Changing a minibinder against acylphosphatase

The target is acylphosphatase from Methanosarcinaceae.

Target sequence: MSENNDNACAEVYVSGRVQGVYFRGFTQKVATRLGLVGYARNLPDGRVKVIAQGKRSLISELLDNLRIGPEHSSVESIDVSWVNTSDEFTEFSIKR

Starting binder sequence: SARRLIARHGREAGYKTPREIFEFLRRQLIDLTEAAREFKAKGPSPGEREEFDETREEIVALAKAFIEVYPDDPRVGELRRLLRELERALQ

Predicted complex (target, then binder):
């Protein structure tokens, strides 16, 4: 449970009114508070991509926060894939 | 260059036609304008301002590139109108 399997990685795609409304900043704040690493990035198709790595239960808590989103956002859907990755992150960052 | 921006956007987004790029720009400009109006009622935090400005600059640059690359596209008029609406909302 808290072993290596608790170092999960989620590849997340968020759809809706999510660009230009502080969604990446909101995601970074929540992920950092939870001790998660990875990044959030605006995609050219209007979605926000999130890579979150850490304990699976904390990633699930992040996802619950993303479904709500910051005040000026409107989340229409969230697609989640649990993935294996060799990328190493040291913080949760915002990518352009 | 405008052509390079449009080509890169199409590749990254998987868009194959000017109509697809226009629909993306239309939605983003409308969303940005709505966000700008909401920020007028309550001043944005520094983080909100930074993320909004970054996104706005990218979308505006892409919209202007669309107009330069596809000047005869019948949807150019609407993009110009949406750009003016966003500018008004920022004042």
């Amino acid at each position: 449970m808290s072993e290596n399997n608790d170092n999960a990685c989620a590849e997340v795609y968020v759809s809706g009114r999510v660009q230009g409304v502080y969604f990446r900043g909101f995601t970074q704040k929540v992920a950092t508070r939870l001790g998660l690493v990875g990044y959030a990035r605006n995609l050219p198709d209007g979605r926000v991509k999130v890579i979150a790595q850490g304990k699976r239960s904390l990633i699930s808590e992040l996802l619950d926060n993303l479904r709500i989103g910051p005040e000026h956002s409107s989340v229409e859907s969230i697609d989640v894939s649990w993935v294996n990755t060799s990328d190493e992150f040291t913080e949760f960052s915002i990518k352009r | 260059s405008a052509r390079r921006l449009i080509a890169r956007h199409g590749r990254e987004a998987g868009y194959k036609t000017p109509r697809e790029i226009f629909e993306f720009l239309r939605r983003q400009l409308i969303d940005l304008t709505e966000a700008a109006r909401e920020f007028k009622a309550k001043g944005p935090s520094p983080g909100e301002r930074e993320e909004f400005d970054e996104t706005r600059e990218e979308i505006v640059a892409l919209a202007k590139a669309f107009i330069e690359v596809y000047p005869d596209d019948p949807r150019v008029g609407e993009l110009r109108r949406l750009l003016r609406e966003l500018e008004r909302a920022l004042q």

Every structure and binding outcome here is computed rather than measured.

1. Against the target, the binder with leucine in place of Glu12, lysine in place of Tyr15 and glutamine in place of Glu51 is predicted to perform worse than the starting design, which remains the incumbent. Binder Glu51 forms a salt bridge with target Arg24 and hydrogen-bonds to the backbone of Phe23, Arg24 and Gly25. The variant cannot be placed reliably, perhaps because glutamine lacks the charge, though the changes beside target Pro44 may contribute.

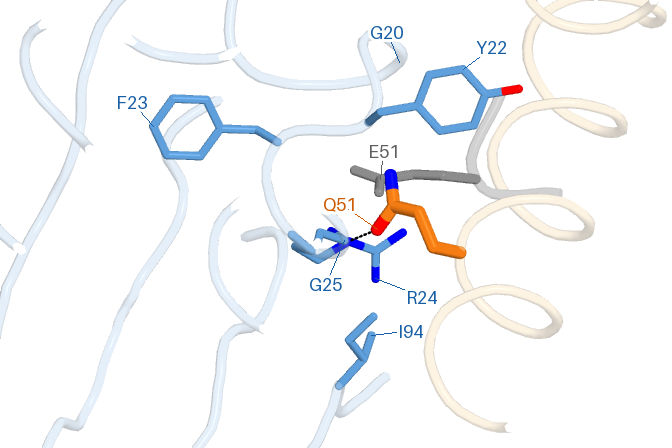
Glutamine (orange) in place of Glu51 (gray), with target residues including Phe23, Arg24 and Gly25 in blue. Dashes in these pictures mark polar contacts in a single prediction; the discussion ignores those that don't recur across predictions.

2. With tyrosine in place of Lys42 and leucine in place of Thr55, the design is expected to prove an inferior binder. The lysine pairs with target Glu71, while the threonine nestles against target Gln19 and Gly20 and hydrogen-bonds to Asn42. Losing these polar links may explain why no dependable pose emerges.

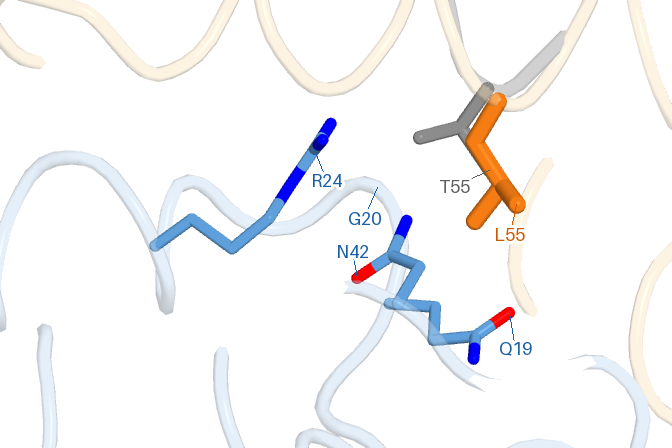
Leucine in place of Thr55, overlaid on the earlier pose, with target Gln19, Gly20 and Asn42.

3. Leucine in place of Glu38 and methionine in place of Glu54: predicted impairment. Binder Glu38 engages target Arg17 and His72, and binder Glu54 bridges target Arg24 and Arg96. The variant's placement is uncertain, plausibly because hydrophobic side chains cannot offset these arginines' charges.

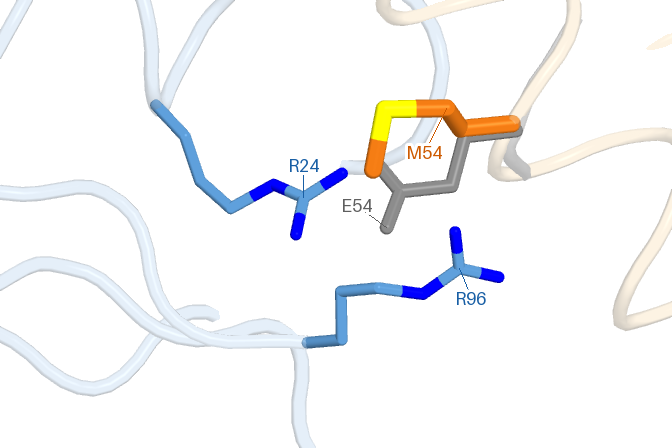
Methionine in place of Glu54, with target Arg24 and Arg96.

4. When it comes to phenylalanine in place of His9 and arginine in place of both Gln28 and Asp31, modelled binding gets worse. The histidine rests on target Pro44, the glutamine grazes target Gln19 and Gly46, and the aspartate lies against target Arg17. The variant finds no clear pose; repulsion between binder Arg31 and target Arg17 is one possible cause.

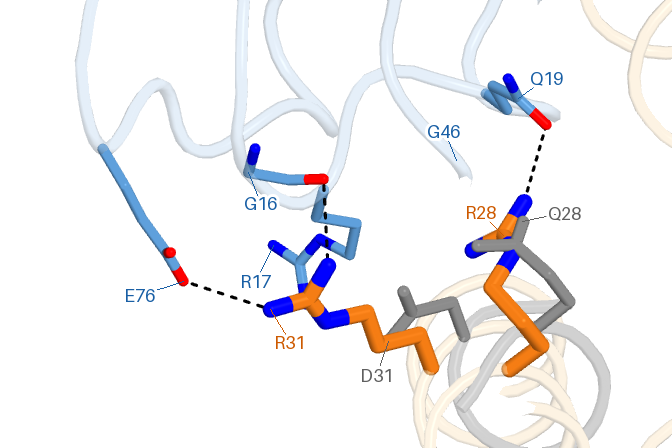
Arginine in place of Asp31 and Gln28, with target Arg17, Gln19 and Gly46.

5. Against the target, the variant with alanine in place of Glu34 and aspartate in place of Glu48 is predicted to perform on par with the incumbent, which stays. The shorter side chains reduce a salt bridge to target Arg17 and packing against target Tyr22 to glancing contacts. Binder Glu51 trades a backbone hydrogen bond from target Gly25 to Tyr22. Both replaced glutamates appear dispensable.

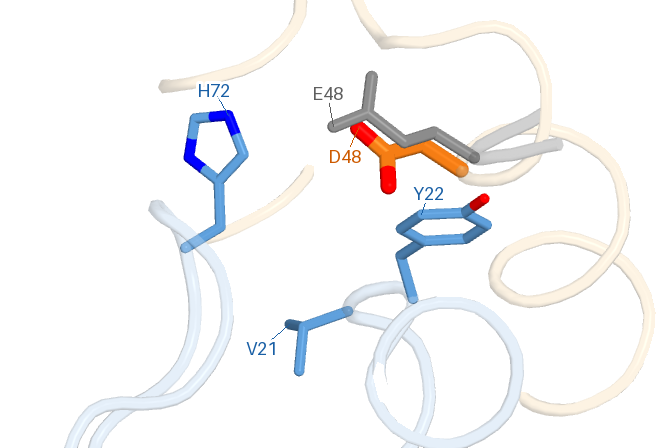
Aspartate in place of Glu48, with target Val21, Tyr22 and His72.

6. With glutamate in place of Ala13 and lysine in place of Leu32, the binder is expected to prove inferior. The alanine sits against target Pro44 and the leucine skims target Gly20. No trustworthy complex results, perhaps because burying charges is costly, particularly an acid near target Asp45.

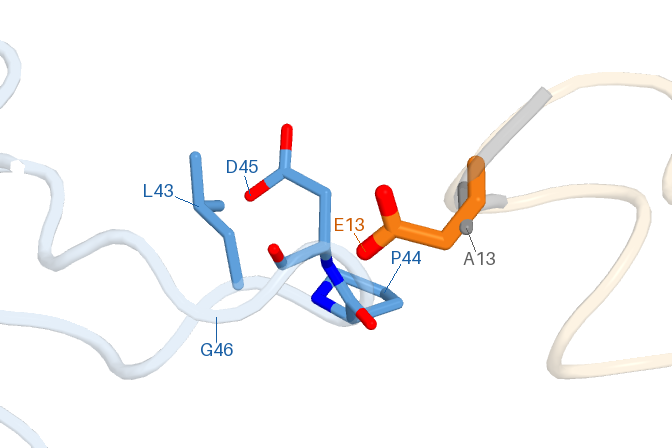
Glutamate in place of Ala13, overlaid on the earlier pose, with target Pro44 and Asp45.

7. Methionine in place of Tyr15 and phenylalanine in place of Arg27: computed impairment. The binder's loop tyrosine only brushes target Pro44 and Asp45, and the arginine has no consistent partner on the target. Such sparse contacts do not explain why the pose becomes uncertain.

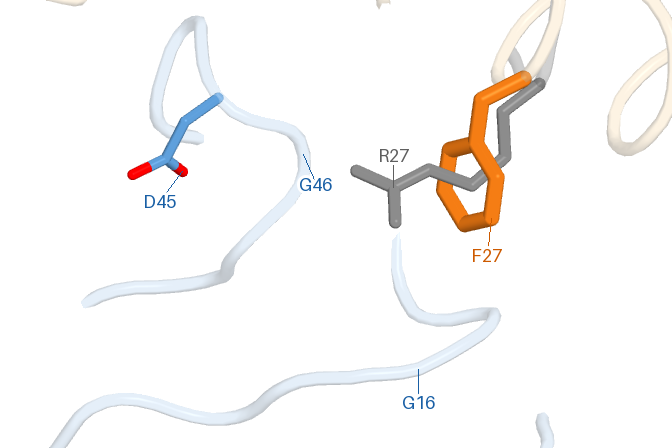
Phenylalanine in place of Arg27, with target Gly16, Asp45 and Gly46.

8. As for isoleucine in place of Phe24, aspartate in place of Glu34 and arginine in place of Glu51, predicted binding gets worse. The changes remove a ring covering target Pro44 and Asp45, shorten a partner of target Arg17 and reverse the charge facing target Arg24. The reversal is a likely contributor to the unresolved pose, but is not tested alone.

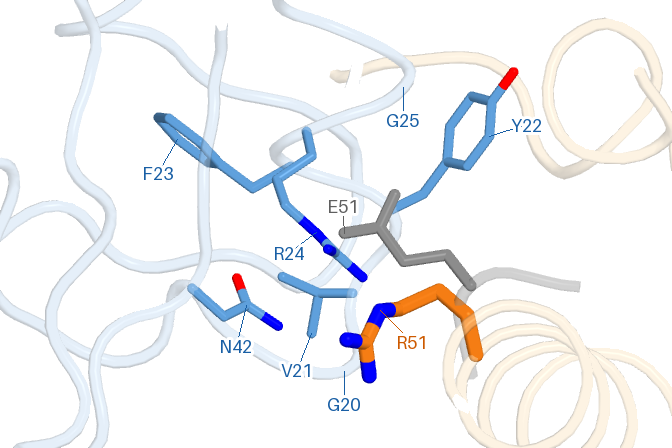
Arginine in place of Glu51, with target Tyr22, Phe23 and Arg24.

9. Against the target, the variant with aspartate in place of Glu38 and leucine in place of Glu51 is modelled to perform worse than the incumbent. It has no reliable placement. Aspartate may fall short of target Arg17, and leucine's side chain cannot accept hydrogen bonds from the target backbone around Phe23.

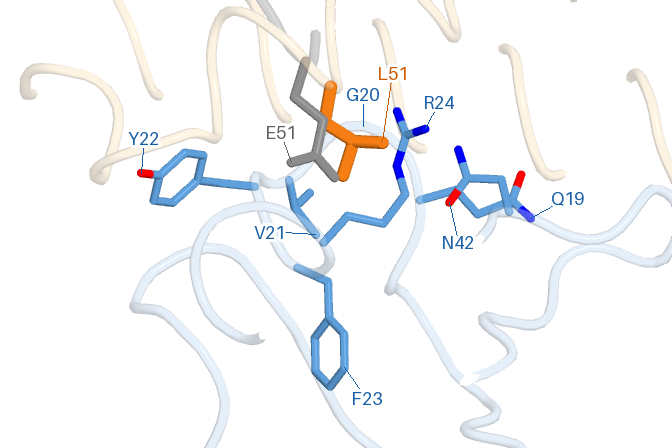
Leucine in place of Glu51, overlaid on the earlier pose, with target Tyr22, Phe23 and Arg24.

10. With tyrosine in place of both Glu58 and Arg75, the design is expected to prove a superior binder, and becomes the incumbent. Neither position, in helices 3 and 4, contacts the target consistently before or after, so the effect seems indirect. Binder His9 and Thr55 gain hydrogen bonds to the backbone of target Pro44 and Gly20, respectively, while binder Glu51 shifts one from target Arg24 to Tyr22.

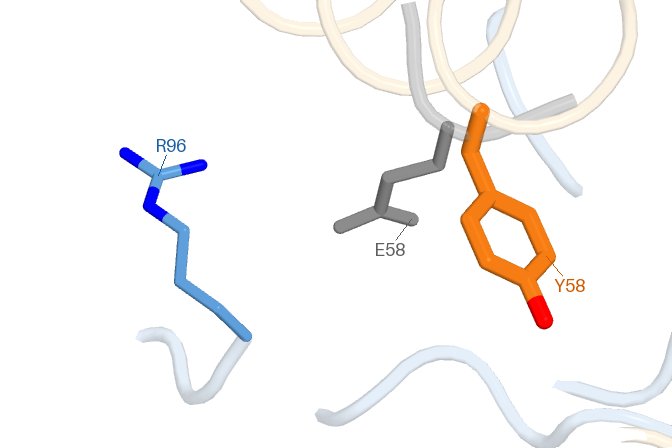
Tyrosine in place of Glu58, with target Arg96.

11. Arginine in place of Gln28 and phenylalanine in place of Tyr70: a large predicted improvement, and both are carried forward. Binder position 28, in helix 2, keeps its light contact with target Gln19 and Gly46 and now also reaches Gly16 and Asp45. Attraction to that aspartate may help, although loop position 70, without steady target contact, could matter through the fold. The result suggests that trial 4 suffered from its other changes.

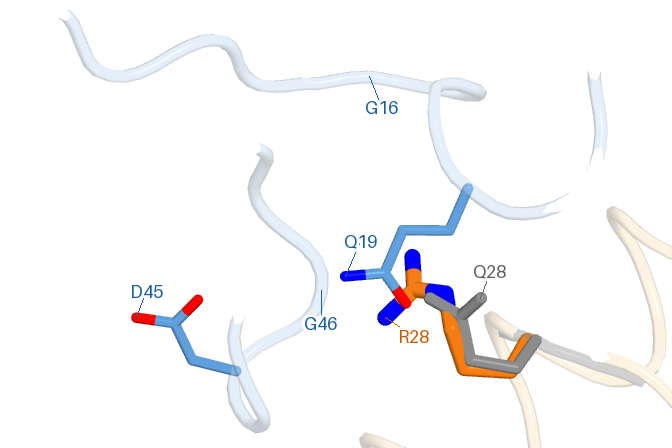
Arginine in place of Gln28, with target Gly16, Gln19, Asp45 and Gly46.

12. When it comes to glutamine in place of both Glu12 and Glu38 and lysine in place of Phe52, computed binding gets far worse. The glutamates meet target Pro44 and Arg17, respectively, and the phenylalanine grazes target Gly20. Losing the Arg17 salt bridge and putting a charge in a ring's place could each account for the lack of a settled pose.

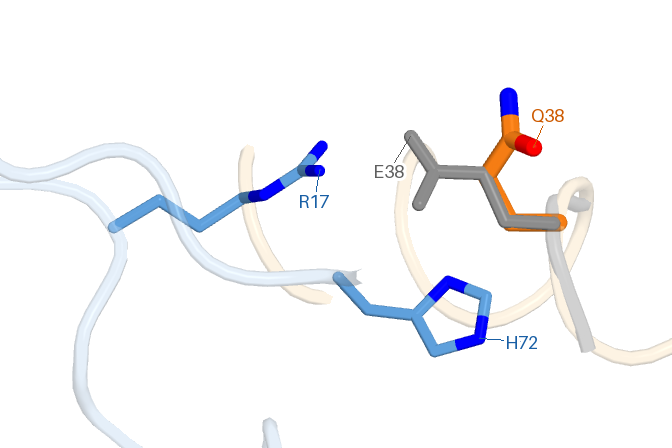
Glutamine in place of Glu38, overlaid on the earlier pose, with target Arg17 and His72.

13. Against the target, the variant with glutamine in place of Glu48 and tyrosine in place of Glu51 is predicted to perform far worse than the incumbent. Both glutamates lie against target Tyr22, whereas the variant docks unconvincingly. Since binder position 48 tolerates a change in trial 5, suspicion falls on the bulky, uncharged ring at 51.

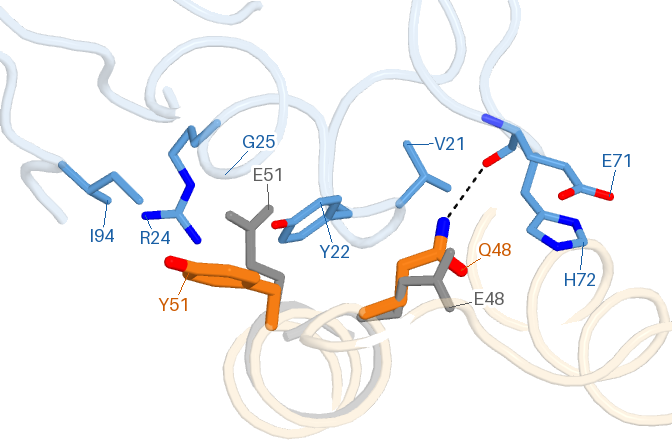
Tyrosine in place of Glu51 and glutamine in place of Glu48, with target Tyr22 and Arg24.

14. With valine in place of Glu51 and tyrosine in place of Phe52, the binder is expected to prove far inferior. No firm pose appears. Valine can reproduce neither the backbone hydrogen bonds nor the salt bridge to target Arg24, and the added hydroxyl may fit poorly near target Gly20.

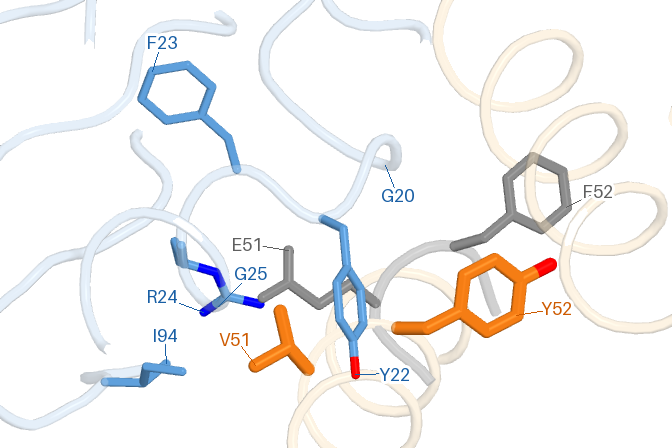
Valine in place of Glu51 and tyrosine in place of Phe52, with target Gly20 and Arg24.

15. Glutamine in place of Glu12 and aspartate in place of both Tyr15 and Glu38: severe predicted impairment. Binder Gln12 still rests on target Pro44, but binder Asp15 loses contact and binder His9 loses its hydrogen bond. Binder Asp38 touches target His72 without bonding to it or to Arg17, suggesting that reach matters as well as charge.

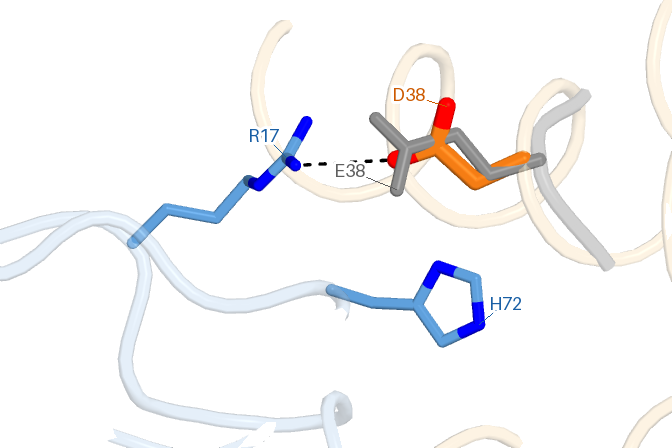
Aspartate in place of Glu38, with target Arg17 and His72.

16. As for phenylalanine in place of Asp31 and aspartate in place of Phe52, modelled binding gets far worse. One change removes an acid beside target Arg17, and the other introduces one near target Gly20. The pose becomes doubtful, possibly through lost attraction or disturbed packing between the binder's helices.

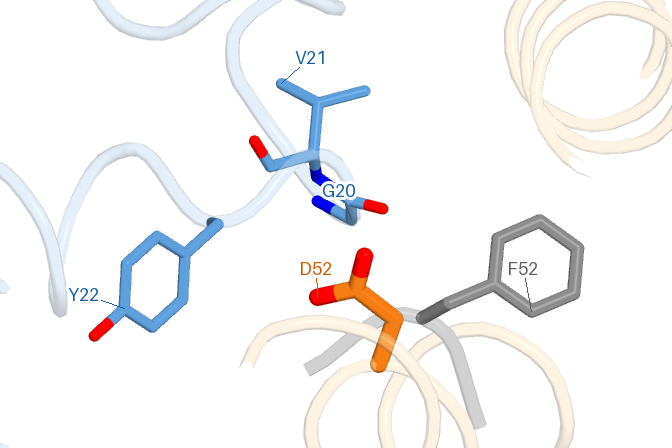
Aspartate in place of Phe52, overlaid on the earlier pose, with target Gly20, Val21 and Tyr22.

17. Against the target, the variant with lysine in place of both Glu38 and Glu48 and asparagine in place of Gly47 is predicted to perform far worse than the incumbent. Binder Asn47 and Lys48 lean on target Tyr22. Binder Lys38 still hydrogen-bonds to target His72 but loses the salt bridge to Arg17, which probably repels it. Binder His9 and Ala13 also lose their hold on target Pro44, the alanine meeting Asp45 instead.

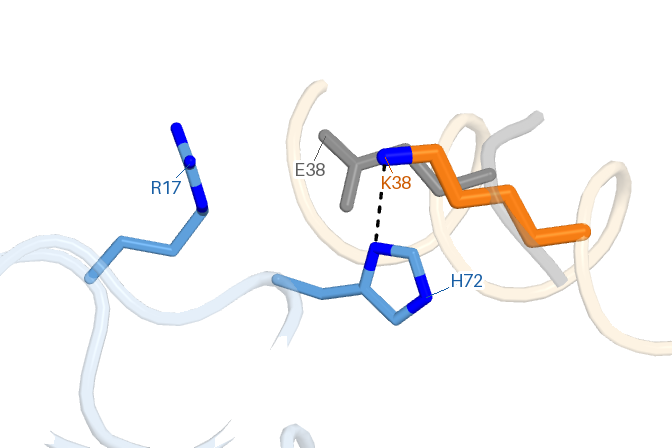
Lysine in place of Glu38, with target Arg17 and His72.

18. With tyrosine in place of Phe39, methionine in place of the binder's own Pro44 and alanine in place of Val76, the design is expected to prove a superior binder, and all three are kept. The tyrosine lies against target His72 just as the phenylalanine does, and the other positions make no lasting target contact. The contacts leave this gain unexplained.

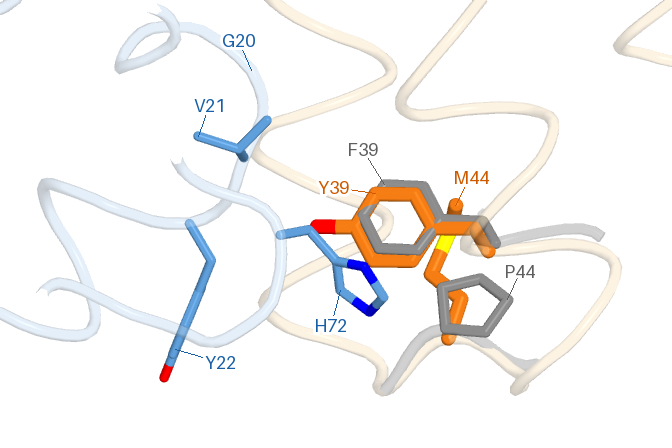
Tyrosine in place of Phe39 and methionine in place of binder Pro44, with target Tyr22 and His72.

The best design combines trials 10, 11 and 18 and is predicted to bind far better than the start: SARRLIARHGREAGYKTPREIFEFLRRRLIDLTEAAREYKAKGMSPGEREEFDETREYIVALAKAFIEVFPDDPYAGELRRLLRELERALQ

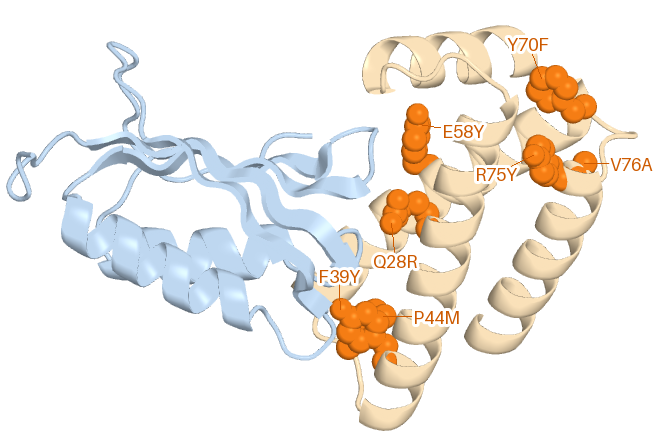
The final complex, with the target pale blue, the binder pale orange and changed side chains as orange spheres.

The predictions favor a binder that offers acids to this target's arginines. Binder Glu51 appears central, pairing with target Arg24 and bonding to the backbone at the start of a helix, a natural site for a carboxylate. Binder Glu38 spans target Arg17 and His72, while binder Glu54 bridges target Arg24 and Arg96. Around these, the favored binder keeps aspartate at 31, lysine at 42, a small polar threonine at 55 and aromatic rings at 39 and 52, and sets His9, Ala13 and Phe24 against target Pro44.

The predictions also favor binder Tyr58 with Tyr75, Arg28 with Phe70, and Tyr39 with Met44 and Ala76, each supported only as a group. They tolerate shorter side chains at binder positions 34 and 48. They argue against replacing Glu51, and against shortening Glu38 or removing its negative charge: every variant that does so fares worse, though always alongside other changes.